# Shaping a minibinder against 7457_t:CDS:1

Our target is 7457_t:CDS:1 from Dentiscutata erythropus, possibly one domain of the full protein: MTTLTFNDRVNTAVSIVTEQYPDAKLYESDAKATGGPTTDPDKINEMTVKFQNVNNSTVIIKEISPGKFGKPELVDAPLLEDVVIQWPMDLSRANQLKEAAGFKEPYTTVNLRNPLGPQKGNPLLIFGNGSSQFVFVDTVTGKVTTGN

We start from this 67-residue minibinder: MKTIRELLKNFSAVFLEYDKKYVYVILSDGTELKMPKKKFKKIFPNGGRPTYEQIDKLAEYLEKQLQ

In silico complex, binder last:
């Protein structure tokens, strides 16, 4: 049995959304741990994927069950993310790097996005645990940092 | 202790969530602040990568809400 990766599920969402909204581009993927805090990246599910669409609009699609998504929804809310085109790292590798850097606490959320702000940066996989600290993994360099 | 303005200068570590009425600004220390979507759109009318001026306006708004 082959488990769908985080990237497989993001790419599925991209496929579904761009079929209906051909100009939509990936902004962010947000996913949550099923059943509470985990150190197992395979328990990160409940994905919501957000897209920049034309006319300053946003398209959102939500995962109903692993690898299966509901219908795309158009939302009238400008988002500040930069477009994510390529991110050369899957969640299992990011989790491995996070732990190697000493951050071994369970997490409840994972986000894929570019850094917000005026300056460009590499796409990040971001681990959250419901506390004040996030762990950021740069998907290009592998650098692990915290939000401060 | 960092101020909202100081936390917003590291905007790369901010998260944005929203529902039908509000935008939730989640700061790097985990602080969650909310503002009406209308106010958010006045500061960020076009979306996309924000300017430093827009981030300063957001900080001004949020700091006033806490007074």
């Amino acid at each position: 049995m082959t488990t769908l990766t985080f990237n497989d599920r993001v790419n599925t969402a991209v496929s579904i959304v761009t079929e209906q909204y051909p100009d939509a581009k990936l902004y962010e993927s947000d996913a949550k741990a099923t059943g509470g805090p985990t150190t197992d990246p395979d328990k990160i599910n409940e994905m919501t994927v957000k897209f920049q669409n034309v006319n300053n609009s946003t398209v959102i699609i939500k995962e109903i069950s692993p690898g299966k998504f509901g219908k795309p929804e158009l939302v009238d809310a400008p988002l500040l993310e930069d477009v994510v085109i390529q991110w050369p790292m899957d969640l299992s590798r990011a989790n491995q790097l996070k732990e190697a850097a000493g951050f071994k606490e369970p997490y409840t959320t994972v986000n894929l996005r570019n850094p917000l702000g005026p300056q460009k940066g590499n796409p990040l996989l971001i681990f959250g645990n419901g506390s004040s600290q996030f762990v950021f993994v740069d998907t290009v360099t592998g650098k692990v940092t915290t939000g401060n | 202790m960092k101020t909202i303005r100081e936390l917003l200068k590291n905007f790369s570590a901010v998260f944005l969530e929203y529902d039908k009425k509000y935008v939730y600004v989640i700061l790097s220390d985990g602080t969650e602040l909310k503002m009406p979507k209308k106010k958010f759109k006045k500061i960020f009318p076009n979306g996309g990568r924000p300017t430093y001026e827009q981030i300063d306006k957001l900080a001004e708004y949020l700091e006033k809400q806490l007074q």

Every structure and binding outcome you will meet here comes from computation, and none has been measured.

Let's look at the site. On one side, the target's strands present R113 beside the hydrophobic I126, F134 and F136. On the other runs a target loop from D76 to D82, with A77, P78, L79 and L80 between the two acids. A second loop, P115 to K120, completes the surface. We compare each design with the best one so far, which I'll call the parent sequence.

## The rim and the first strand

We begin with K41T. The binder's K41, in helix 2, forms a salt bridge with the target's D76, hydrogen bonds to its backbone and leans on P78. In the presence of K41T, predicted binding appears unaffected. Threonine is too short and too neutral to replace that bridge, but the design has no reliable pose, so we cannot see how it copes.

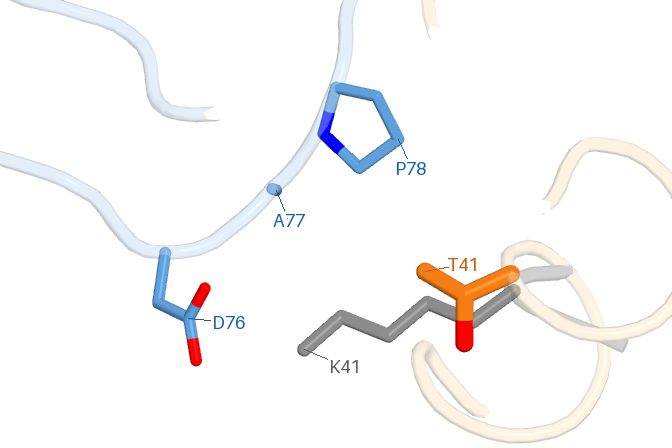
K41T near the target's D76, A77 and P78, with the old side chain in gray, the new one in orange and target residues in blue. Here and below, any dashes link polar atoms that lie close in one sampled model; the discussion ignores those that don't recur across predictions.

Now take S12Y with S28H. The binder's S12 makes backbone hydrogen bonds with the target's R113 and L116 and touches P115, while its S28 rests against G147. The pair yields a binder predicted to grip just as firmly as the parent sequence. The tyrosine reaches L124 and F136, and the histidine meets F134. However, position 12 loses its backbone bonds and the binder's F11 leaves L80, so gains and losses may cancel.

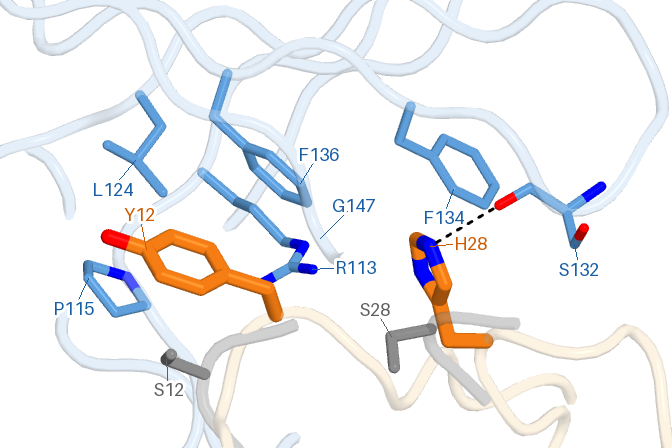
S12Y and S28H among the target's R113, P115, L124, F134 and F136.

The next design combines S28N, at that same G147 contact, with P45H, where the binder's backbone hydrogen bonds to the target's N56. The predicted consequence for complex formation? No real difference. No dependable pose emerges, so the new contacts are unknown.

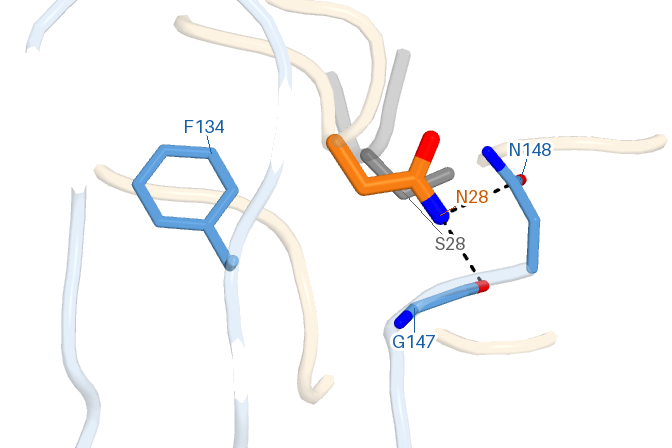
S28N beside the target's F134, G147 and N148.

F15Y and F44I alter two aromatic residues. The binder's F15 lies against the target's N111, R113, I126 and F134, and its F44 covers L80. With both changes present, predicted binding looks much the same. The pose is uncertain, so I wouldn't take this tie to mean that either ring is dispensable.

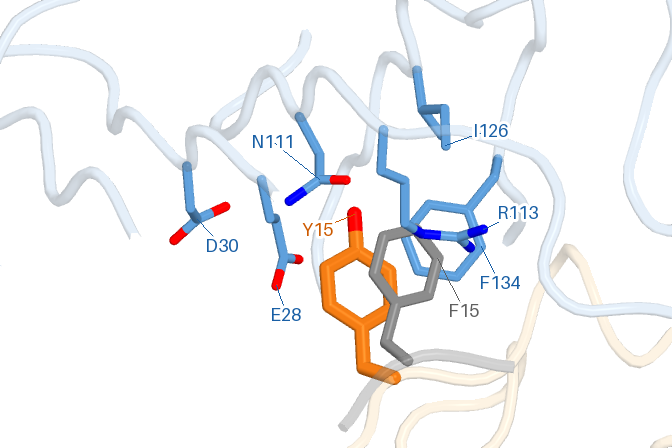
F15Y with the target's N111, R113, I126 and F134.

D29T and G47S involve lighter contacts. The binder's D29 grazes the target's S132, and its G47 brushes N56 and P78 to L80. This binder is expected to hold on about as firmly as the parent sequence. T29 stays peripheral, while S47 hydrogen bonds with N56 and the L79 backbone, and the binder's Y18 bonds to the P78 backbone. Meanwhile its F11 loses L80 and its S12 loses the bond to L116, perhaps another even trade.

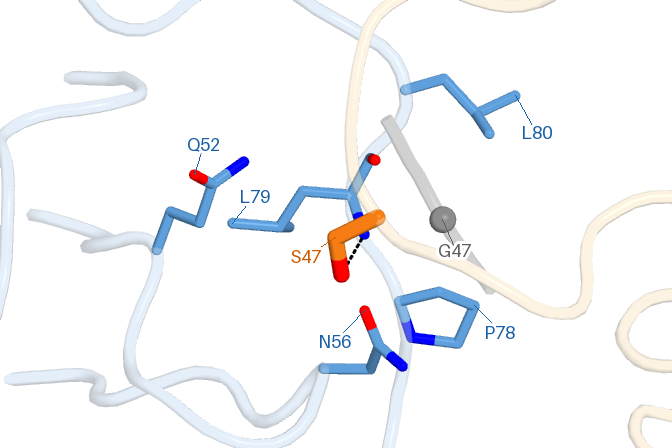
G47S near the target's Q52, N56, P78, L79 and L80.

Then come K2R, F15V and E17Q. The binder's K2 hardly reaches the target's N148, and F15 occupies the patch around I126. Its E17 pairs with K50 but also sits near the like-charged D30. For complex formation, the prediction is essentially no difference. Glutamine would remove an attraction and a repulsion together, but without a trustworthy pose the contacts cannot explain the result. Our parent sequence is still the starting one.

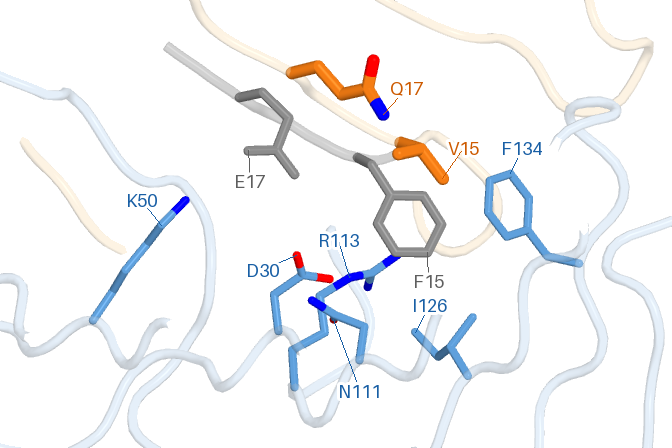
F15V and E17Q facing the target's D30, K50, R113, I126 and F134.

## Along binder residues 11 to 18

Consider F11M with Y18F. The binder's F11 contacts the target's L80, L116 and G117, and its Y18 lies over V75 and A77. In the presence of these changes, predicted binding appears enhanced, and both go into the parent sequence. M11 keeps L116 and G117, and F18 keeps both of the tyrosine's partners. Nearby, the binder's S12 trades P115 for F136, and its A13 meets F134. A flexible methionine may let this loop settle differently, though we cannot separate the two changes.

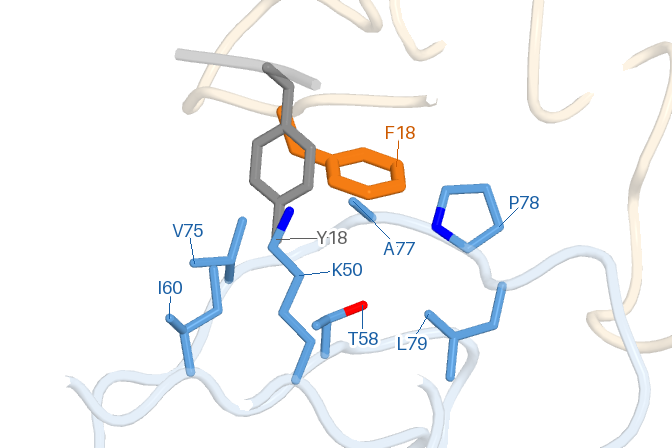
Y18F beside the target's V75, A77, P78 and L79.

Next are L16M and Y52T. The binder's L16 nestles against the target's L80 and L116, while its Y52 rests on P118 and hydrogen bonds to Q119. Together they yield a binder predicted to grip less firmly than the parent sequence. There is no reliable pose. Threonine probably lacks the tyrosine's reach, and methionine may fit less snugly than leucine, so either could be responsible.

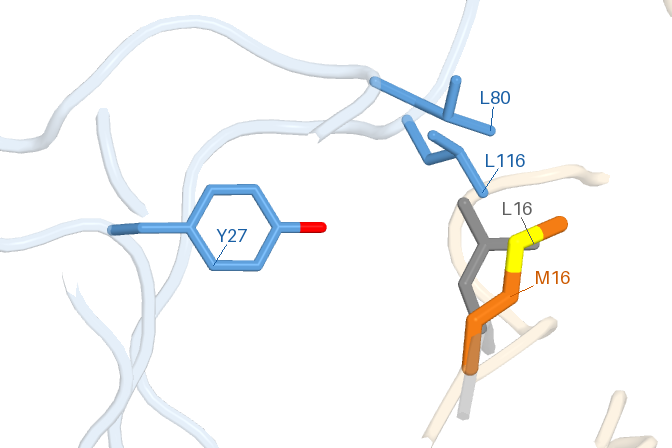
L16M with the target's Y27, L80 and L116.

L16P changes that same leucine alone. The predicted consequence for complex formation is a loss. The pose is again unresolved, but proline has no backbone NH and suits a strand poorly, so it may distort the binder's first strand as well as shrink the hydrophobic contact.

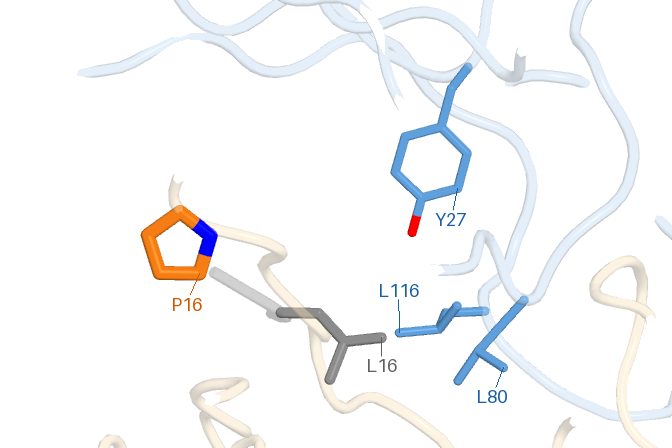
L16P laid onto the earlier design's pose, near the target's Y27, L80 and L116.

Now we have S12K, F18Y and K37I together. The binder's S12 bonds through its backbone to the target's R113 and touches F136. Its F18 covers V75 and A77, and its K37 also meets A77. With these three present, predicted binding appears greatly enhanced, and this becomes the parent sequence.

K12 keeps the serine's contacts and recovers the backbone bond with L116. The restored Y18 touches A77 and L79 and hydrogen bonds to the P78 backbone, while I37 gives A77 a fully nonpolar neighbor. The binder's V14 also gains L116. Backbone pairing and better hydrophobic cover plausibly work together, but no single change can claim the credit.

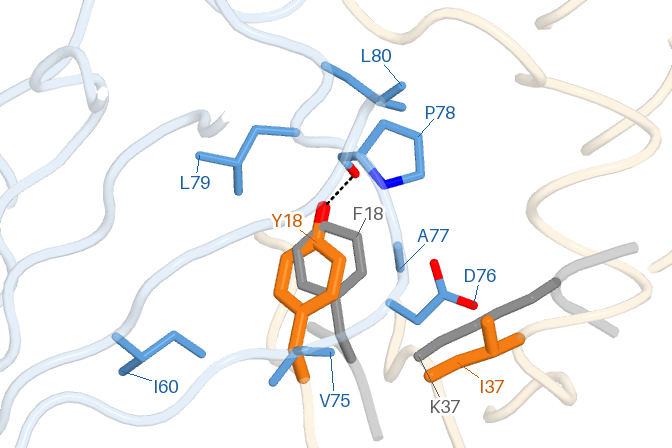
F18Y and K37I along the target's V75 to L80.

K12I replaces the new lysine, with its backbone bonds to the target's R113 and L116 and its contact with F136. The resulting binder is predicted to grip less firmly than the parent sequence. Yet isoleucine keeps all of that and adds P115 and L124. The binder's A13 does lose F134, so perhaps the branched side chain nudges the loop. Notice that touching more of the target need not improve the prediction.

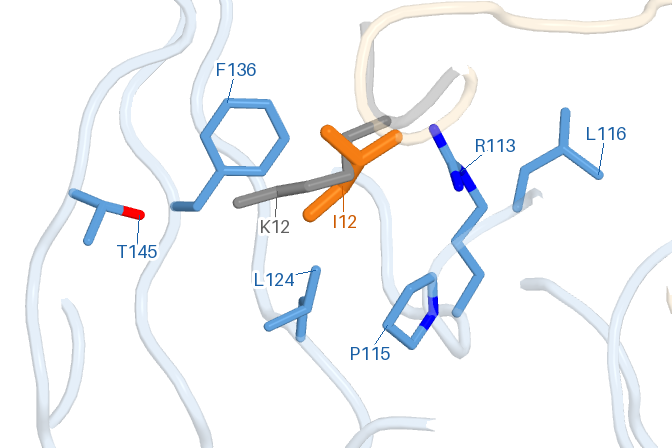
K12I among the target's R113, P115, L116, L124 and F136.

## Around the target's L79 and L80

Take D29L with G48L. The binder's D29 skims the target's S132, and its G48 makes a backbone hydrogen bond with L79. What is predicted for complex formation is a large loss. L29 now rests on S132, but L48 loses the bond and scarcely meets L79 or L80, and the binder's K12 loses its bond to L116. Glycine may allow a backbone shape that leucine resists, though position 29 could contribute too.

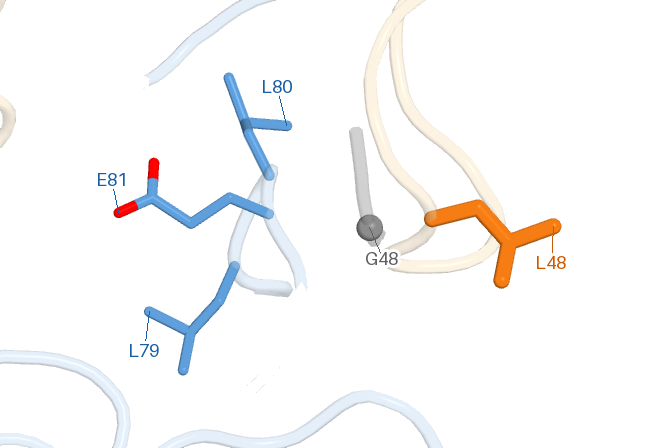
G48L next to the target's L79, L80 and E81.

The next design pairs L16S with R49E. In this parent sequence, the binder's L16 touches the target's L80 and bonds through its backbone to K50. Its R49 forms a salt bridge with D82, bonds to the L80 backbone and lies along K120. In the presence of the pair, predicted binding appears sharply diminished. We have no dependable pose, but serine gives up hydrophobic bulk and glutamate would face the like-charged D82. Either might be costly.

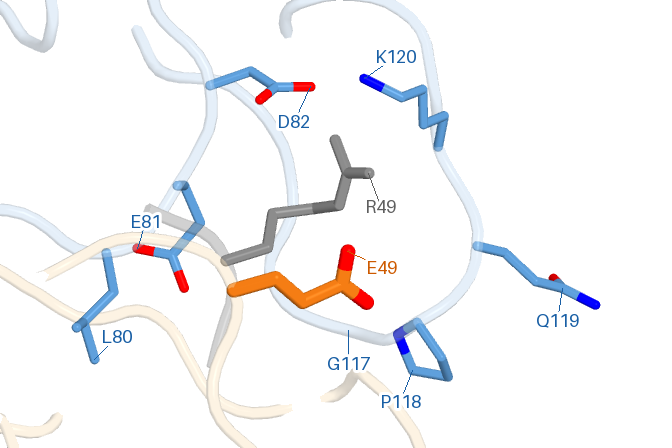
R49E near the target's L80, D82, P118 and K120.

L16E alone puts an acid where the leucine meets the target's L80. It yields a binder predicted to grip far less firmly than the parent sequence. No pose is settled, though burying a charge there is a likely penalty. Every design that replaces L16 has fared worse, which suggests that both its shape and its hydrophobicity matter.

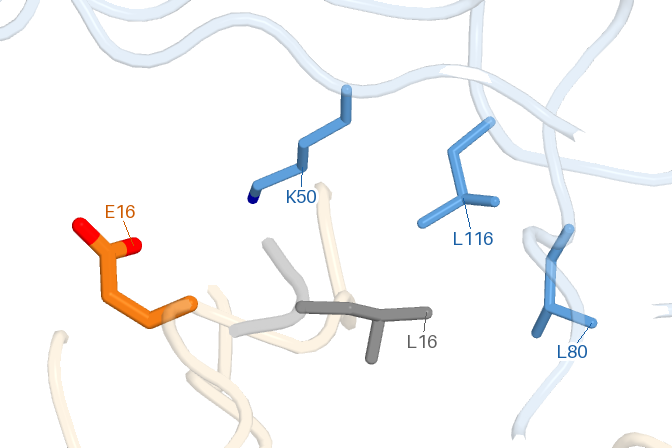
L16E laid onto the earlier design's pose, beside the target's K50, L80 and L116.

Now V14M, F15L and G48L arrive together. The binder's V14 bonds through its backbone to the target's R113 and touches L116, F15 covers the I126 and F134 patch, and G48 pairs with L79. The predicted effect on complex formation is a heavy loss, with no reliable pose to inspect. G48L has now appeared in two steep declines, which makes it a suspect, but it never appears alone.

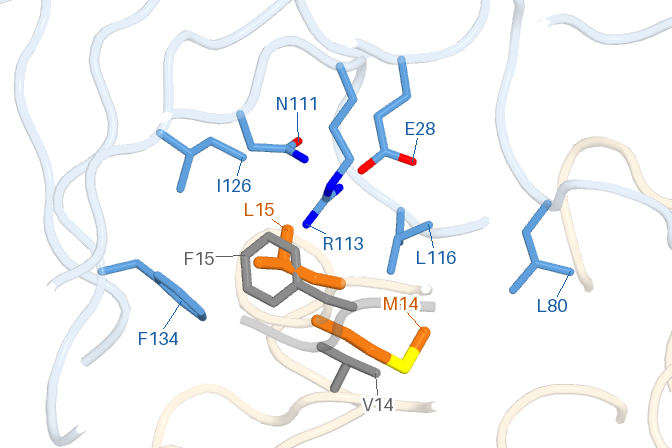
F15L and V14M with the target's L80, R113, L116, I126 and F134.

## The F134 patch and binder residue 44

A13S adds just a hydroxyl to the binder's alanine, which sits against the target's F134. In its presence, predicted binding appears enhanced, and it joins the parent sequence. S13 keeps F134, and the neighboring K12 gains P115. Serine may subtly adjust the loop while staying small enough to fit, but no new hydrogen bond to the target explains the gain.

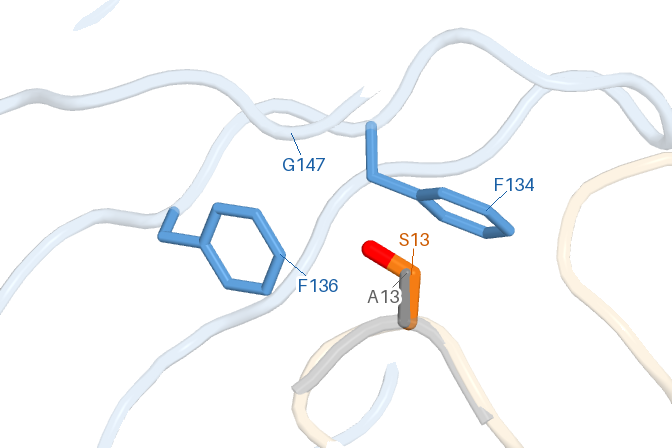
A13S beside the target's F134, F136 and G147.

Then we have N10Y, S13F and D29V. The binder's N10 only brushes the target's G147 and N148, S13 touches F134, and D29 grazes S132. This binder is expected to grip less firmly than the parent sequence. Y10 finds no lasting partner, V29 stays marginal, and F13 contacts F136 and G147 in place of F134. The binder's K12 loses P115 and its Y18 loses V75. A large ring at 13 may displace the loop, although the other changes could share the blame.

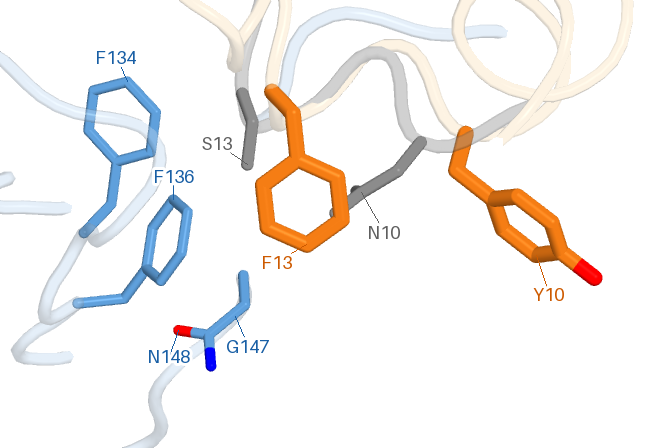
S13F and N10Y near the target's F134, F136, G147 and N148.

S28P changes a binder residue whose backbone now hydrogen bonds with the target's S132. The predicted consequence for complex formation is little or no difference. Proline drops the bond and only skims S132 and F134. Along with the histidine and asparagine designs, this suggests a tolerant position.

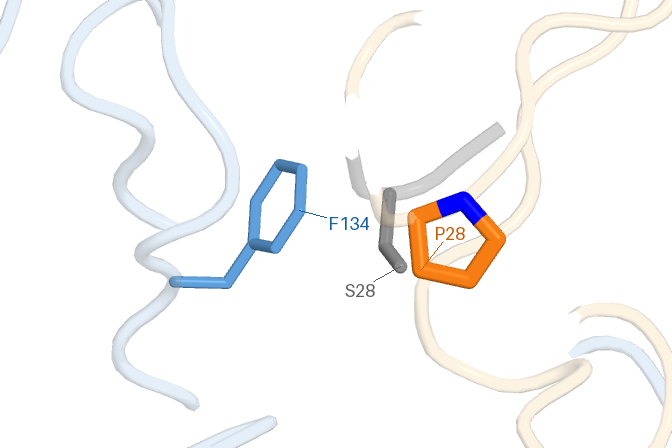
S28P next to the target's F134.

F44Y adds a hydroxyl to the binder ring that covers the target's L80. With it present, predicted binding appears greatly diminished. Tyrosine still touches L80, and the binder's Y18 loses V75, which hardly accounts for so large a drop. The hydroxyl may be hard to accommodate in nonpolar surroundings. That would fit the earlier tie with F44I, which keeps the position hydrophobic.

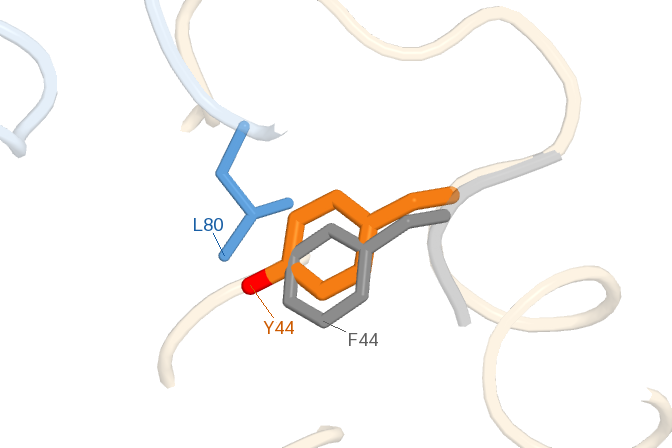
F44Y against the target's L80.

## The whole interface

The best design overall carries F11M, S12K, A13S and K37I, with Y18 changed and then restored. Its modelled interface is confident, and it is predicted to bind far better than the start.

Here is its sequence: MKTIRELLKNMKSVFLEYDKKYVYVILSDGTELKMPIKKFKKIFPNGGRPTYEQIDKLAEYLEKQLQ

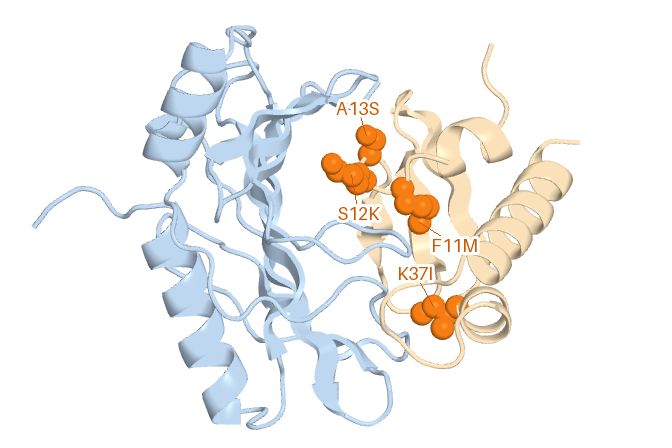
The final complex, with the target in pale blue, the binder in pale orange and side chains that differ from the start as orange spheres.

So what does this target want? The predictions favor a hydrophobic center, with the binder's L16, F40, F44 and P50 gathered around the target's L80, and its F15 against I126 and F134. Beside them, binder residues 12 and 14 make backbone bonds to R113, with lysine preferred over isoleucine at 12 and a small serine at 13. Glycine at 48 pairs with the L79 backbone.

The favored design also has methionine at 11 against the target's L116, tyrosine at 18 and isoleucine at 37 over A77, and Y52 on P118, though none of these was tested alone. At the edge it keeps complementary charges, with the binder's E17, K41 and R49 facing the target's K50, D76 and D82. Position 28 seems to leave room for choice.

The predictions argue most directly against acid or proline at 16 and tyrosine at 44. More tentatively, they disfavor bulk at 13 or 48 and a reversed charge at 49.